Biochemist: What surface does this 70-residue minibinder cover on acyl-coenzyme A thioesterase 13, from Pentapetalae?

The target sequence is MEDDIPQKARKLLEGLSKGLGHELEAVTLEGMQVELAQKGLIRCNFVIPKHLSDQDGNWQAGAIAVLVDNVGAAAIFSSFGHLKASVAFDISYYSTAKIQEEVEIEAKVAGHKGKLASVVVKIKKKDSGEMIAMGKQWMTSVNVPQLSRL

The starting binder is MRLRFSSFREYKYAILEFLYEYTERYGITVKSSARNDDDPLLRIRIVRLDDGSVEVVITLGDNVVRFILR

Folding the sequences together gives this model.
């Protein structure tokens, strides 16, 4: 049954936030909470820690990029039941967020054509709804038909 | 810098680490709100090219920086 795929996507993100993946993911995602996991839709809450902020207390652009990547990939997984490989990222930054502010990260699968799937990730201040950043990601199936038989 | 990667996923993490260090080193972050949703203050694009290389384009205001990683 495919009914537990969104729960597997939640567990994937929870594992990454606890150090089960790449070190960059552990540092960046620590403390992130998955509030909703559905087919093609992941929503998380995150309180910006000091160590991911610059000297003025502004959330670092690189940390935002890691969240876009991982929450977006989880949304793709929640739709298709397997990880895909990223082939393009497009991340636009519209406003700042400060240490201790709470943000909402929402990733929604936008579509797919053949082996390609796309996801849009929006990051907003939770209290005001102000847009902080928007990420778009295109992902493809990892198997190349002829190379996968090798 | 030249790194050996076995997949685009490993390229992606190397690129994200580079962006994290680069944006921190040069203080590249959003410090005010954009005037509208169609004109972001900072944009980062990462695309895998046909030859397997990775293009990274960073746009900050009128400045554009482009990297090709192999």
């Amino acid at each position: 049954m495919e009914d537990d795929i969104p729960q597997k996507a939640r567990k994937l993100l929870e594992g990454l936030s606890k150090g089960l993946g790449h070190e960059l993911e552990a540092v960046t995602l620590e403390g992130m909470q998955v509030e909703l996991a559905q087919k093609g839709l992941i929503r998380c809450n995150f309180v910006i820690p000091k160590h991911l902020s610059d000297q003025d207390g502004n959330w670092q652009a690189g940390a935002i990029a890691v969240l876009v990547d991982n929450v977006g990939a989880a949304a793709i997984f929640s739709s298709f039941g397997h990880l895909k490989a990223s082939v393009a990222f497009d991340i636009s930054y519209y406003s700042t967020a400060k240490i201790q502010e709470e943000v909402e990260i929402e990733a929604k699968v936008a579509g797919h054509k053949g082996k390609l799937a796309s996801v849009v990730v929006k990051i907003k201040k939770k209290d005001s709804g102000e847009m902080i950043a928007m990420g778009k990601q295109w992902m493809t199936s990892v198997n190349v038909p002829q190379l996968s038989r090798l | 810098m030249r790194l050996r990667f076995s997949s685009f996923r490993e390229y992606k993490y190397a690129i994200l680490e580079f962006l994290y260090e680069y944006t921190e080193r040069y203080g590249i972050t959003v410090k005010s709100s954009a005037r509208n949703d169609d004109d972001p203050l900072l944009r980062i694009r990462i695309v895998r090219l046909d030859d397997g290389s990775v293009e990274v384009v960073i746009t900050l205001g009128d400045n554009v920086v482009r990297f090709i990683l192999r």

Structural biologist: It covers an exposed strand of the target, around V87 to Y93, and the neighbouring helices and loops. The binder's first strand pairs with that strand, its first helix lies against the helices, and a long loop runs past the target's Y94 to T96. Every structure and binding outcome here comes from prediction, with nothing measured.

Biochemist: In that loop, the binder's V30 contacts the target's Y93, S95 and T96. Does V to F at position 30 cost us any binding?

Structural biologist: No, predicted binding holds. The ring rests on S95 and T96, but the Y93 contact and a backbone hydrogen bond to T96 go. The site seems to accept the bulk without rewarding it, so the starting design remains the running best.

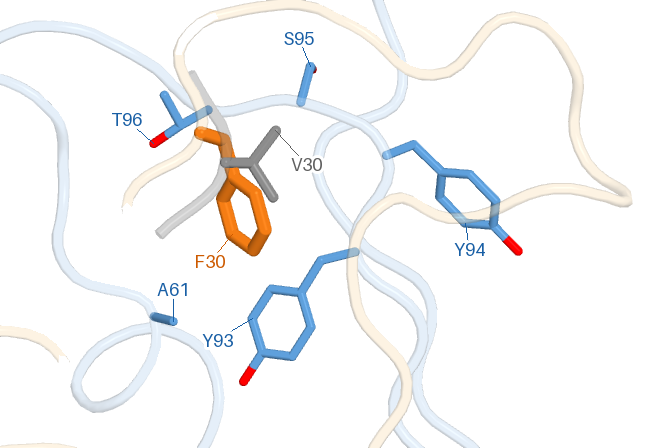
V to F at position 30 near the target's Y93, S95 and T96, with the old side chain gray, the new one orange and target residues blue. In every panel, a dashed line is a polar contact in that particular model; some don't hold up in repeat predictions, and the text doesn't count them.

Biochemist: The binder's K12 forms a salt bridge with the target's D69, and its I46 pairs with and lies against F89. What do you predict for K to W at position 12 plus I to K at position 46?

Structural biologist: Complex formation is predicted to be strongly disfavoured, with no reliable docking. One mutation removes a charge pair and the other puts charge beside an aromatic ring. Either could be responsible, and neither is kept.

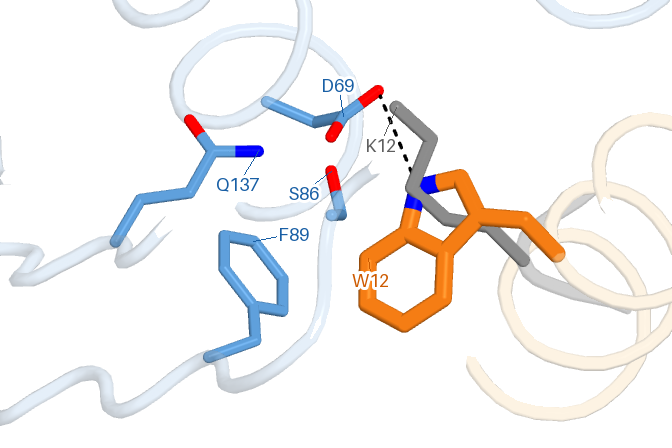
K to W at position 12, with the target's D69, S86, F89 and Q137.

Biochemist: The binder's A34 touches the target's Y94 and hydrogen-bonds to it, backbone to backbone. Is A to Y at position 34 likely to make it stickier?

Structural biologist: No, it is predicted to be less sticky, so alanine stays. The tyrosine finds no lasting contact, and the binder's V30 loses its bond to T96. A small residue probably lets this loop lie close to the target.

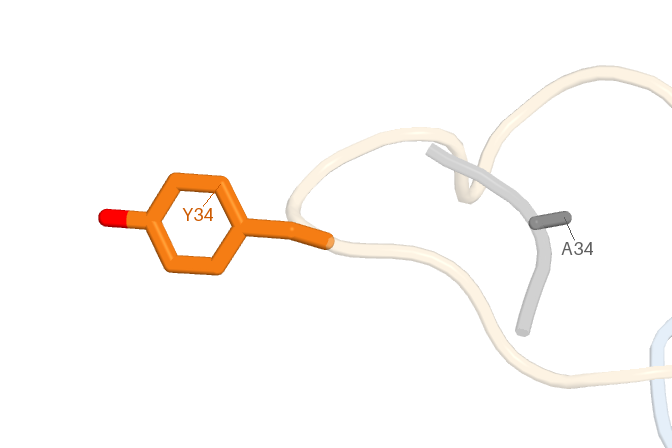
A to Y at position 34, with the old binder laid onto the new pose and no target residue near enough to draw.

Biochemist: The binder's L42 meets the target's Y93 through both backbone bonding and packing. Imagine changing only L to K at position 42. How would affinity compare?

Structural biologist: Predicted affinity is far lower, and the model cannot place the binder with confidence. Lysine probably brings an uncompensated charge to a spot suited to a hydrocarbon side chain. We keep leucine.

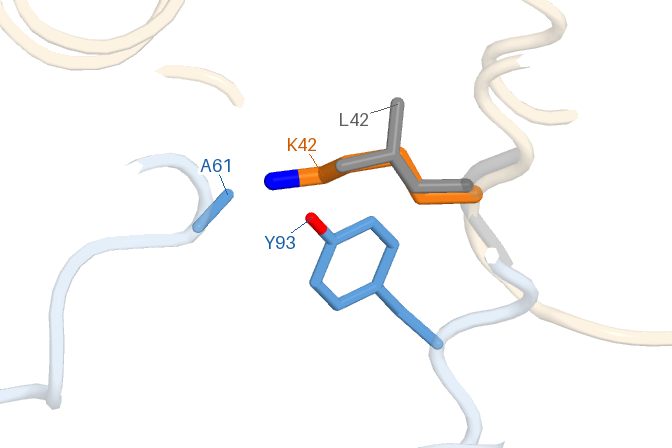
L to K at position 42, with the target's A61 and Y93.

Biochemist: The binder's P40 sits against the target's S92 and Y94. Does P to A at position 40 cost anything?

Structural biologist: Yes, predicted binding weakens, so proline stays. Alanine touches the same pair, but the binder loses contacts elsewhere: K31 with D54, A34's backbone bond with Y94, and I44 with Y93. Proline's rigidity may hold the loop in shape as it enters the strand.

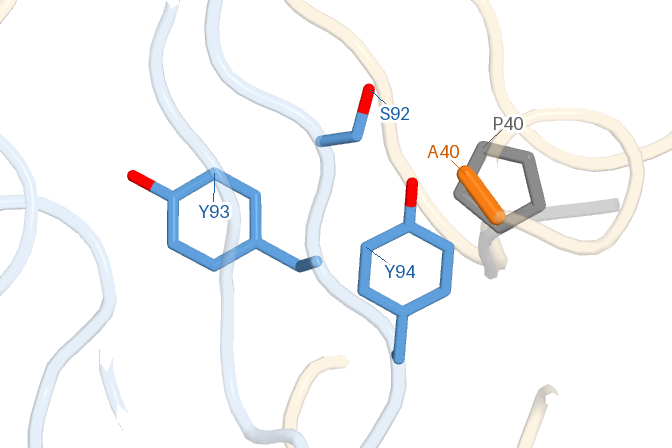
P to A at position 40, with the target's S92, Y93 and Y94.

Biochemist: The binder's S32 only grazes the target's Y94 to T96, while its I44 pairs with I91 and presses on Y93. Predict the effect of S to T at position 32 with I to T at position 44.

Structural biologist: Complex formation is predicted to be disfavoured, and both are dropped. T32 remains marginal, while T44 keeps the backbone pairing but loses Y93. I suspect the smaller, more polar side chain at 44, though this mutant cannot separate the two.

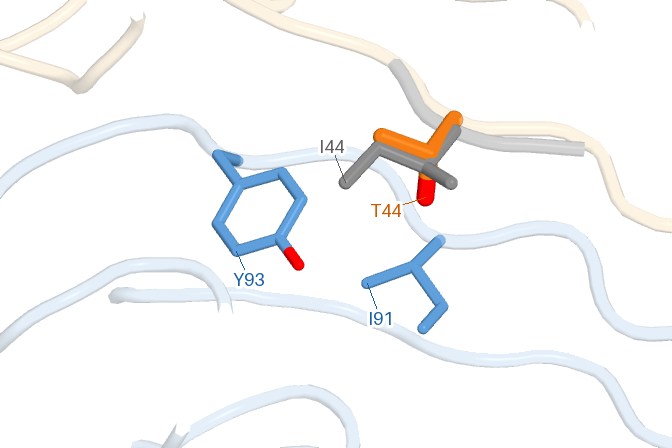
I to T at position 44, with the target's I91 and Y93.

Biochemist: Take I44 again, with the binder's V47, which just brushes the target's V87 and A88. Is I to R at position 44 plus V to F at position 47 likely to be stickier?

Structural biologist: No, the prediction is much less sticky, with no dependable binding arrangement. A long, charged arginine may suit the space beside Y93 poorly, but the phenylalanine could also contribute. Neither goes forward.

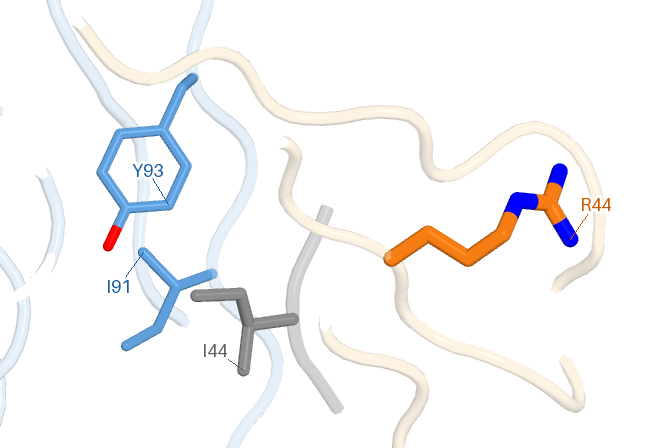
I to R at position 44, laid onto the earlier design's pose, with the target's I91 and Y93.

Biochemist: On the binder's first helix, T23 touches the target's A61. How would a version differing only by T to M at position 23 compare?

Structural biologist: Its predicted affinity is comparable. Methionine also touches A61, and its extra length finds no new partner. The binder's K31 and R45 lose contacts with D54 and D90, apparently at little cost. The running best is unchanged.

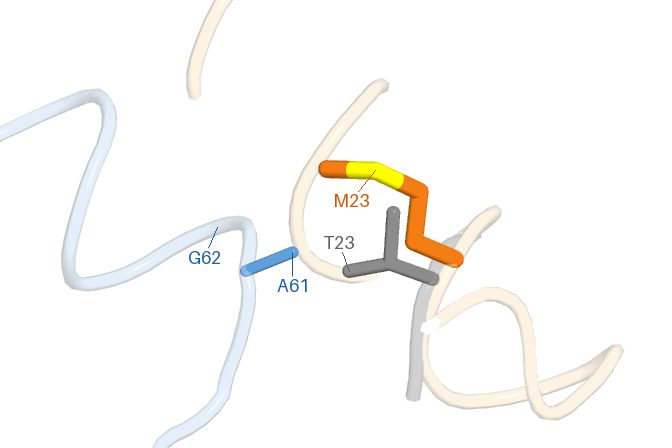
T to M at position 23, with the target's A61 and G62.

Biochemist: Back to the binder's V30, against the target's Y93, S95 and T96. Does V to Q at position 30 cost us binding?

Structural biologist: No, it is predicted to hold, though valine stays. Glutamine makes no persistent contact, and the binder's K31 loses both salt bridges. Its I28 and L41 pick up Y93 and Y94, which may compensate.

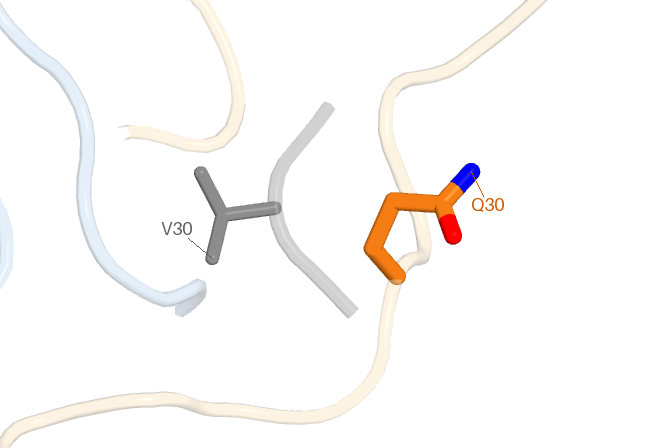
V to Q at position 30, with the old binder laid onto the new pose and no target residue near enough to draw.

Biochemist: The binder's S33 hydrogen-bonds to the target's E130. What does S to K at position 33 do to complex formation?

Structural biologist: It is predicted to favour it, and this mutant becomes the running best. Lysine lies along S95 and E130. Its longer reach and positive charge plausibly suit this acidic spot, although no salt bridge appears.

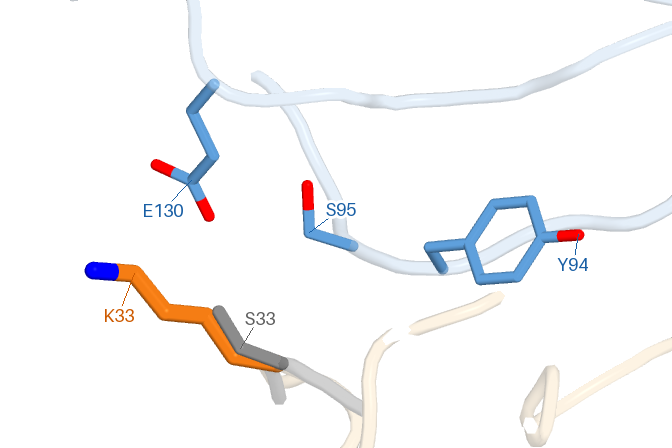
S to K at position 33, with the target's Y94, S95 and E130.

Biochemist: The binder's I44 still sits by the target's I91 and Y93. Is I to W at position 44 likely to make it stickier?

Structural biologist: No, it is predicted to be far less sticky, and we keep isoleucine. Tryptophan retains the backbone pairing and touches more of the target: A61, A65, I91 and Y93. The contacts alone don't explain the drop, but the large ring may crowd the site.

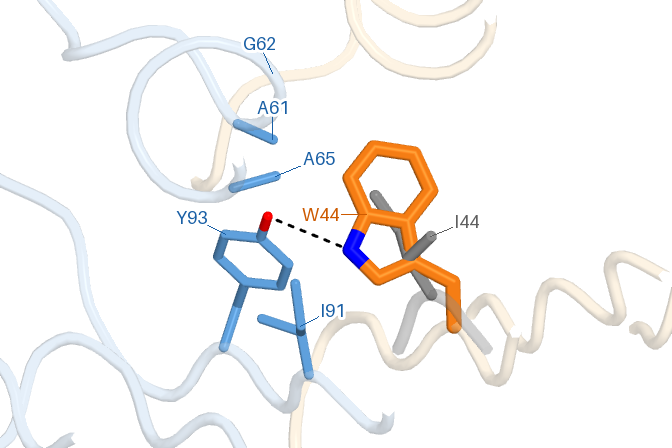
I to W at position 44, with the target's A61, G62, A65, I91 and Y93.

Biochemist: V54, on the binder's second strand, has no stable contact with the target. Imagine the running best with only V to Q at position 54. How does it compare?

Structural biologist: Predicted affinity is lower, so valine stays. Glutamine makes no stable contact either, and the interface offers no explanation. Valine favours strands and may support the binder's own fold.

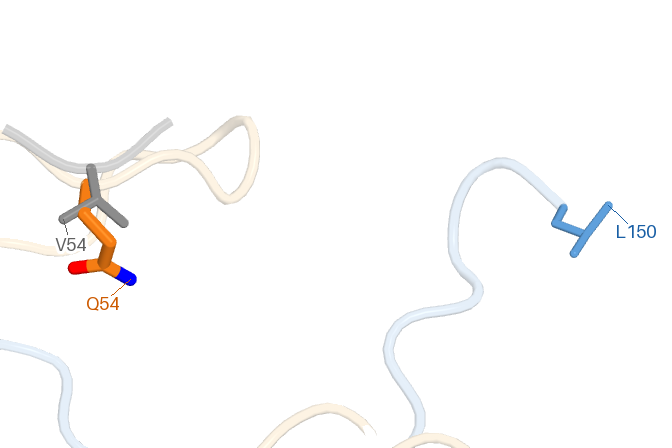
V to Q at position 54, with the target's L150.

Biochemist: The binder's E24 rests on the target's Q60, and I44 on Y93. Is there a cost to E to P at position 24 together with I to Q at position 44?

Structural biologist: Yes, a large predicted loss, with no trustworthy placement of the binder. Proline could disrupt the helix, and glutamine puts a polar group at a hydrophobic contact. The blame cannot be divided, and both are discarded.

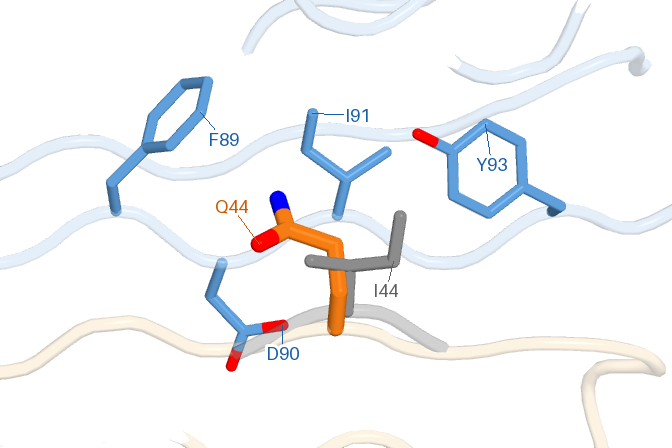
I to Q at position 44, with the target's F89, D90, I91 and Y93.

Biochemist: At the end of the binder's first strand, R48 bonds to the target's V87 through the backbone alone. What is your prediction for R to Y at position 48?

Structural biologist: Complex formation is predicted to be favoured, making this the running best, with K33 retained. Tyrosine preserves the backbone bond and settles against S86, V87 and F89. Its ring probably adds useful packing where the strands already pair.

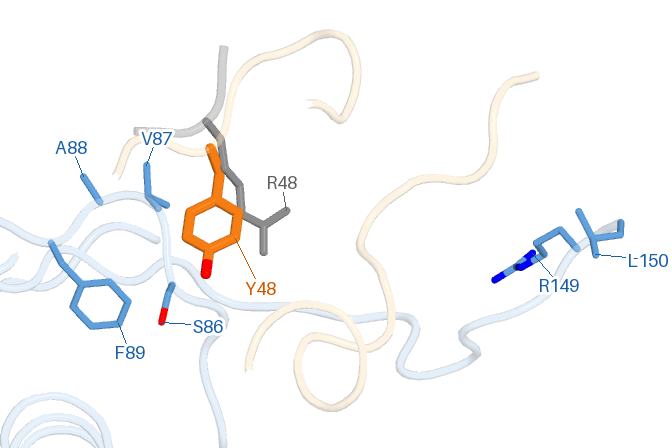
R to Y at position 48, with the target's S86, V87, A88 and F89.

Biochemist: What about I to V at position 44, where the binder meets the target's I91 and Y93? Is that likely to be stickier?

Structural biologist: No, it is predicted to be less sticky, so isoleucine remains. Valine keeps both contacts, though the binder's T29 loses a hydrogen bond to A61 and K31 leaves N58. With tryptophan also faring poorly, this suggests a close fit in which even one carbon matters.

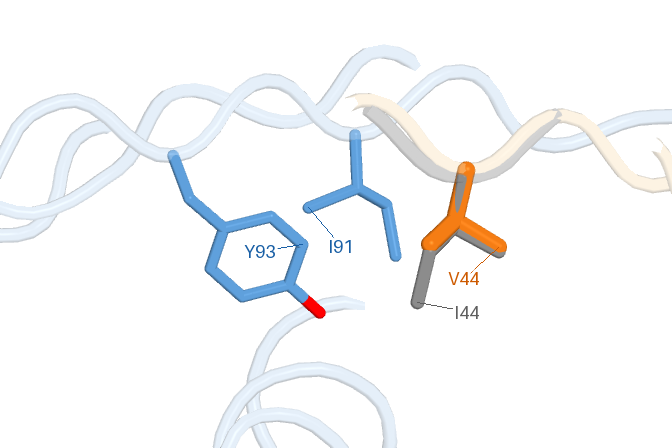
I to V at position 44, with the target's I91 and Y93.

Biochemist: In the running best, K12 forms salt bridges with the target's E25 and D69, while Y13 touches H22 and hydrogen-bonds to E25. Imagine K to R at position 12 plus Y to R at position 13. How would affinity compare?

Structural biologist: Predicted affinity is higher, and both mutations join the running best. R12 pairs with D69 and touches S86, while R13 takes over the salt bridge to E25 and still contacts H22. Giving each acid its own positive partner may be the benefit, but neither mutation can be credited alone.

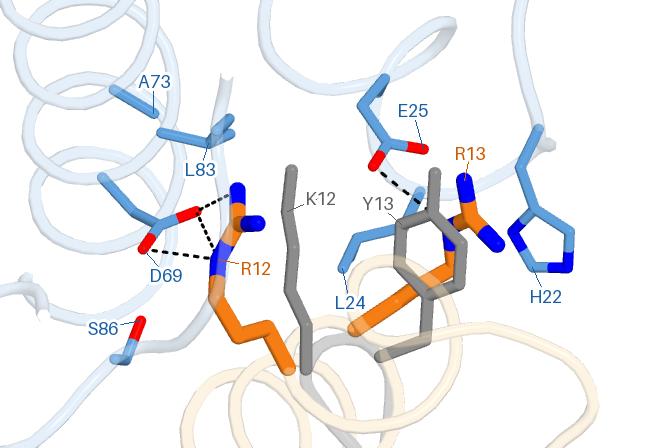
K to R at position 12 and Y to R at position 13, with the target's H22, E25, D69 and S86.

Biochemist: The binder's V30 still contacts the target's Y93, S95 and T96, and its D39 hardly reaches Y94. Does V to Y at position 30 with D to A at position 39 cost anything?

Structural biologist: Yes, predicted binding falls sharply, and neither is kept. Y30 touches the same three residues but hydrogen-bonds to the S95 backbone instead of T96, while A39 stays peripheral. The binder's T29 loses its bond to W59, and F8 and R13 lose some packing. Phenylalanine was tolerated at 30, so bulk alone is an unlikely cause. The hydroxyl or the missing aspartate might unsettle the loop.

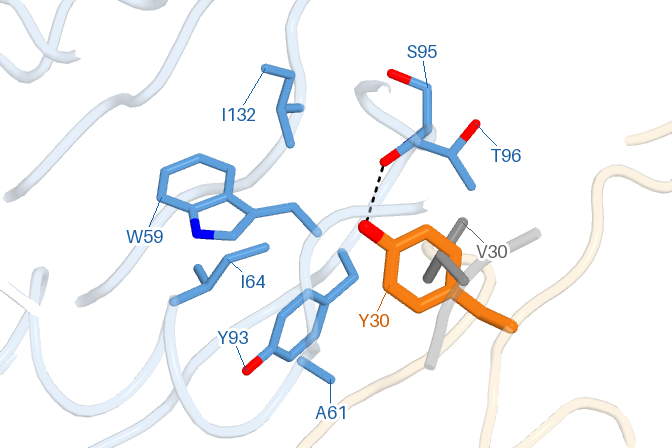
V to Y at position 30, with the target's W59, Y93, S95 and T96.

Biochemist: Which design comes out best overall?

Structural biologist: The one carrying R12, R13, K33 and Y48. It has a confidently modelled interface and is predicted to bind far better than the start.

Its sequence is MRLRFSSFREYRRAILEFLYEYTERYGITVKSKARNDDDPLLRIRIVYLDDGSVEVVITLGDNVVRFILR

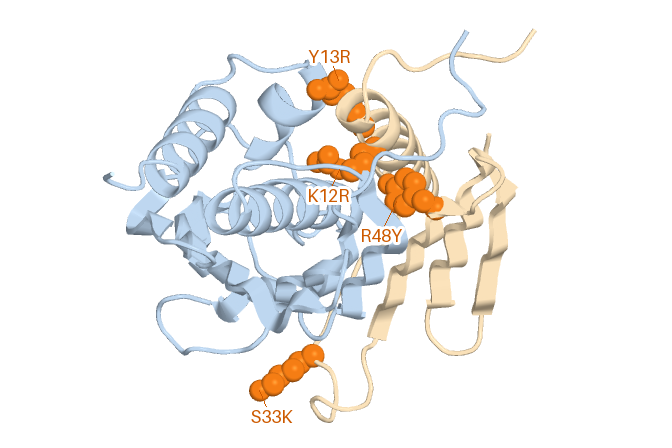
The final complex, with the target pale blue, the binder pale orange and side chains that differ from the start as orange spheres.

Biochemist: So what does this target want from a binder?

Structural biologist: The predictions favour a strand paired along the target's V87 to Y93, with hydrophobic side chains of the right size: leucine at binder position 42 and isoleucine at 44 against Y93, and tyrosine at 48 by S86 and V87. The binder's I46 covers F89, and its L16 and Y20 cover the target's helices, though none was tested alone.

Around that core, they favour positive residues facing acids: arginines at binder positions 12 and 13 for D69 and E25, and lysine at 33 beside E130. In the loop, they favour a small alanine at 34 and a rigid proline at 40, both against the target's Y94. Binder positions 23 and 30 allow some latitude.

They argue against charge at binder position 42, a larger or smaller residue at 44, bulk at 34, and a polar replacement for V54, even though it makes no steady contact with the target.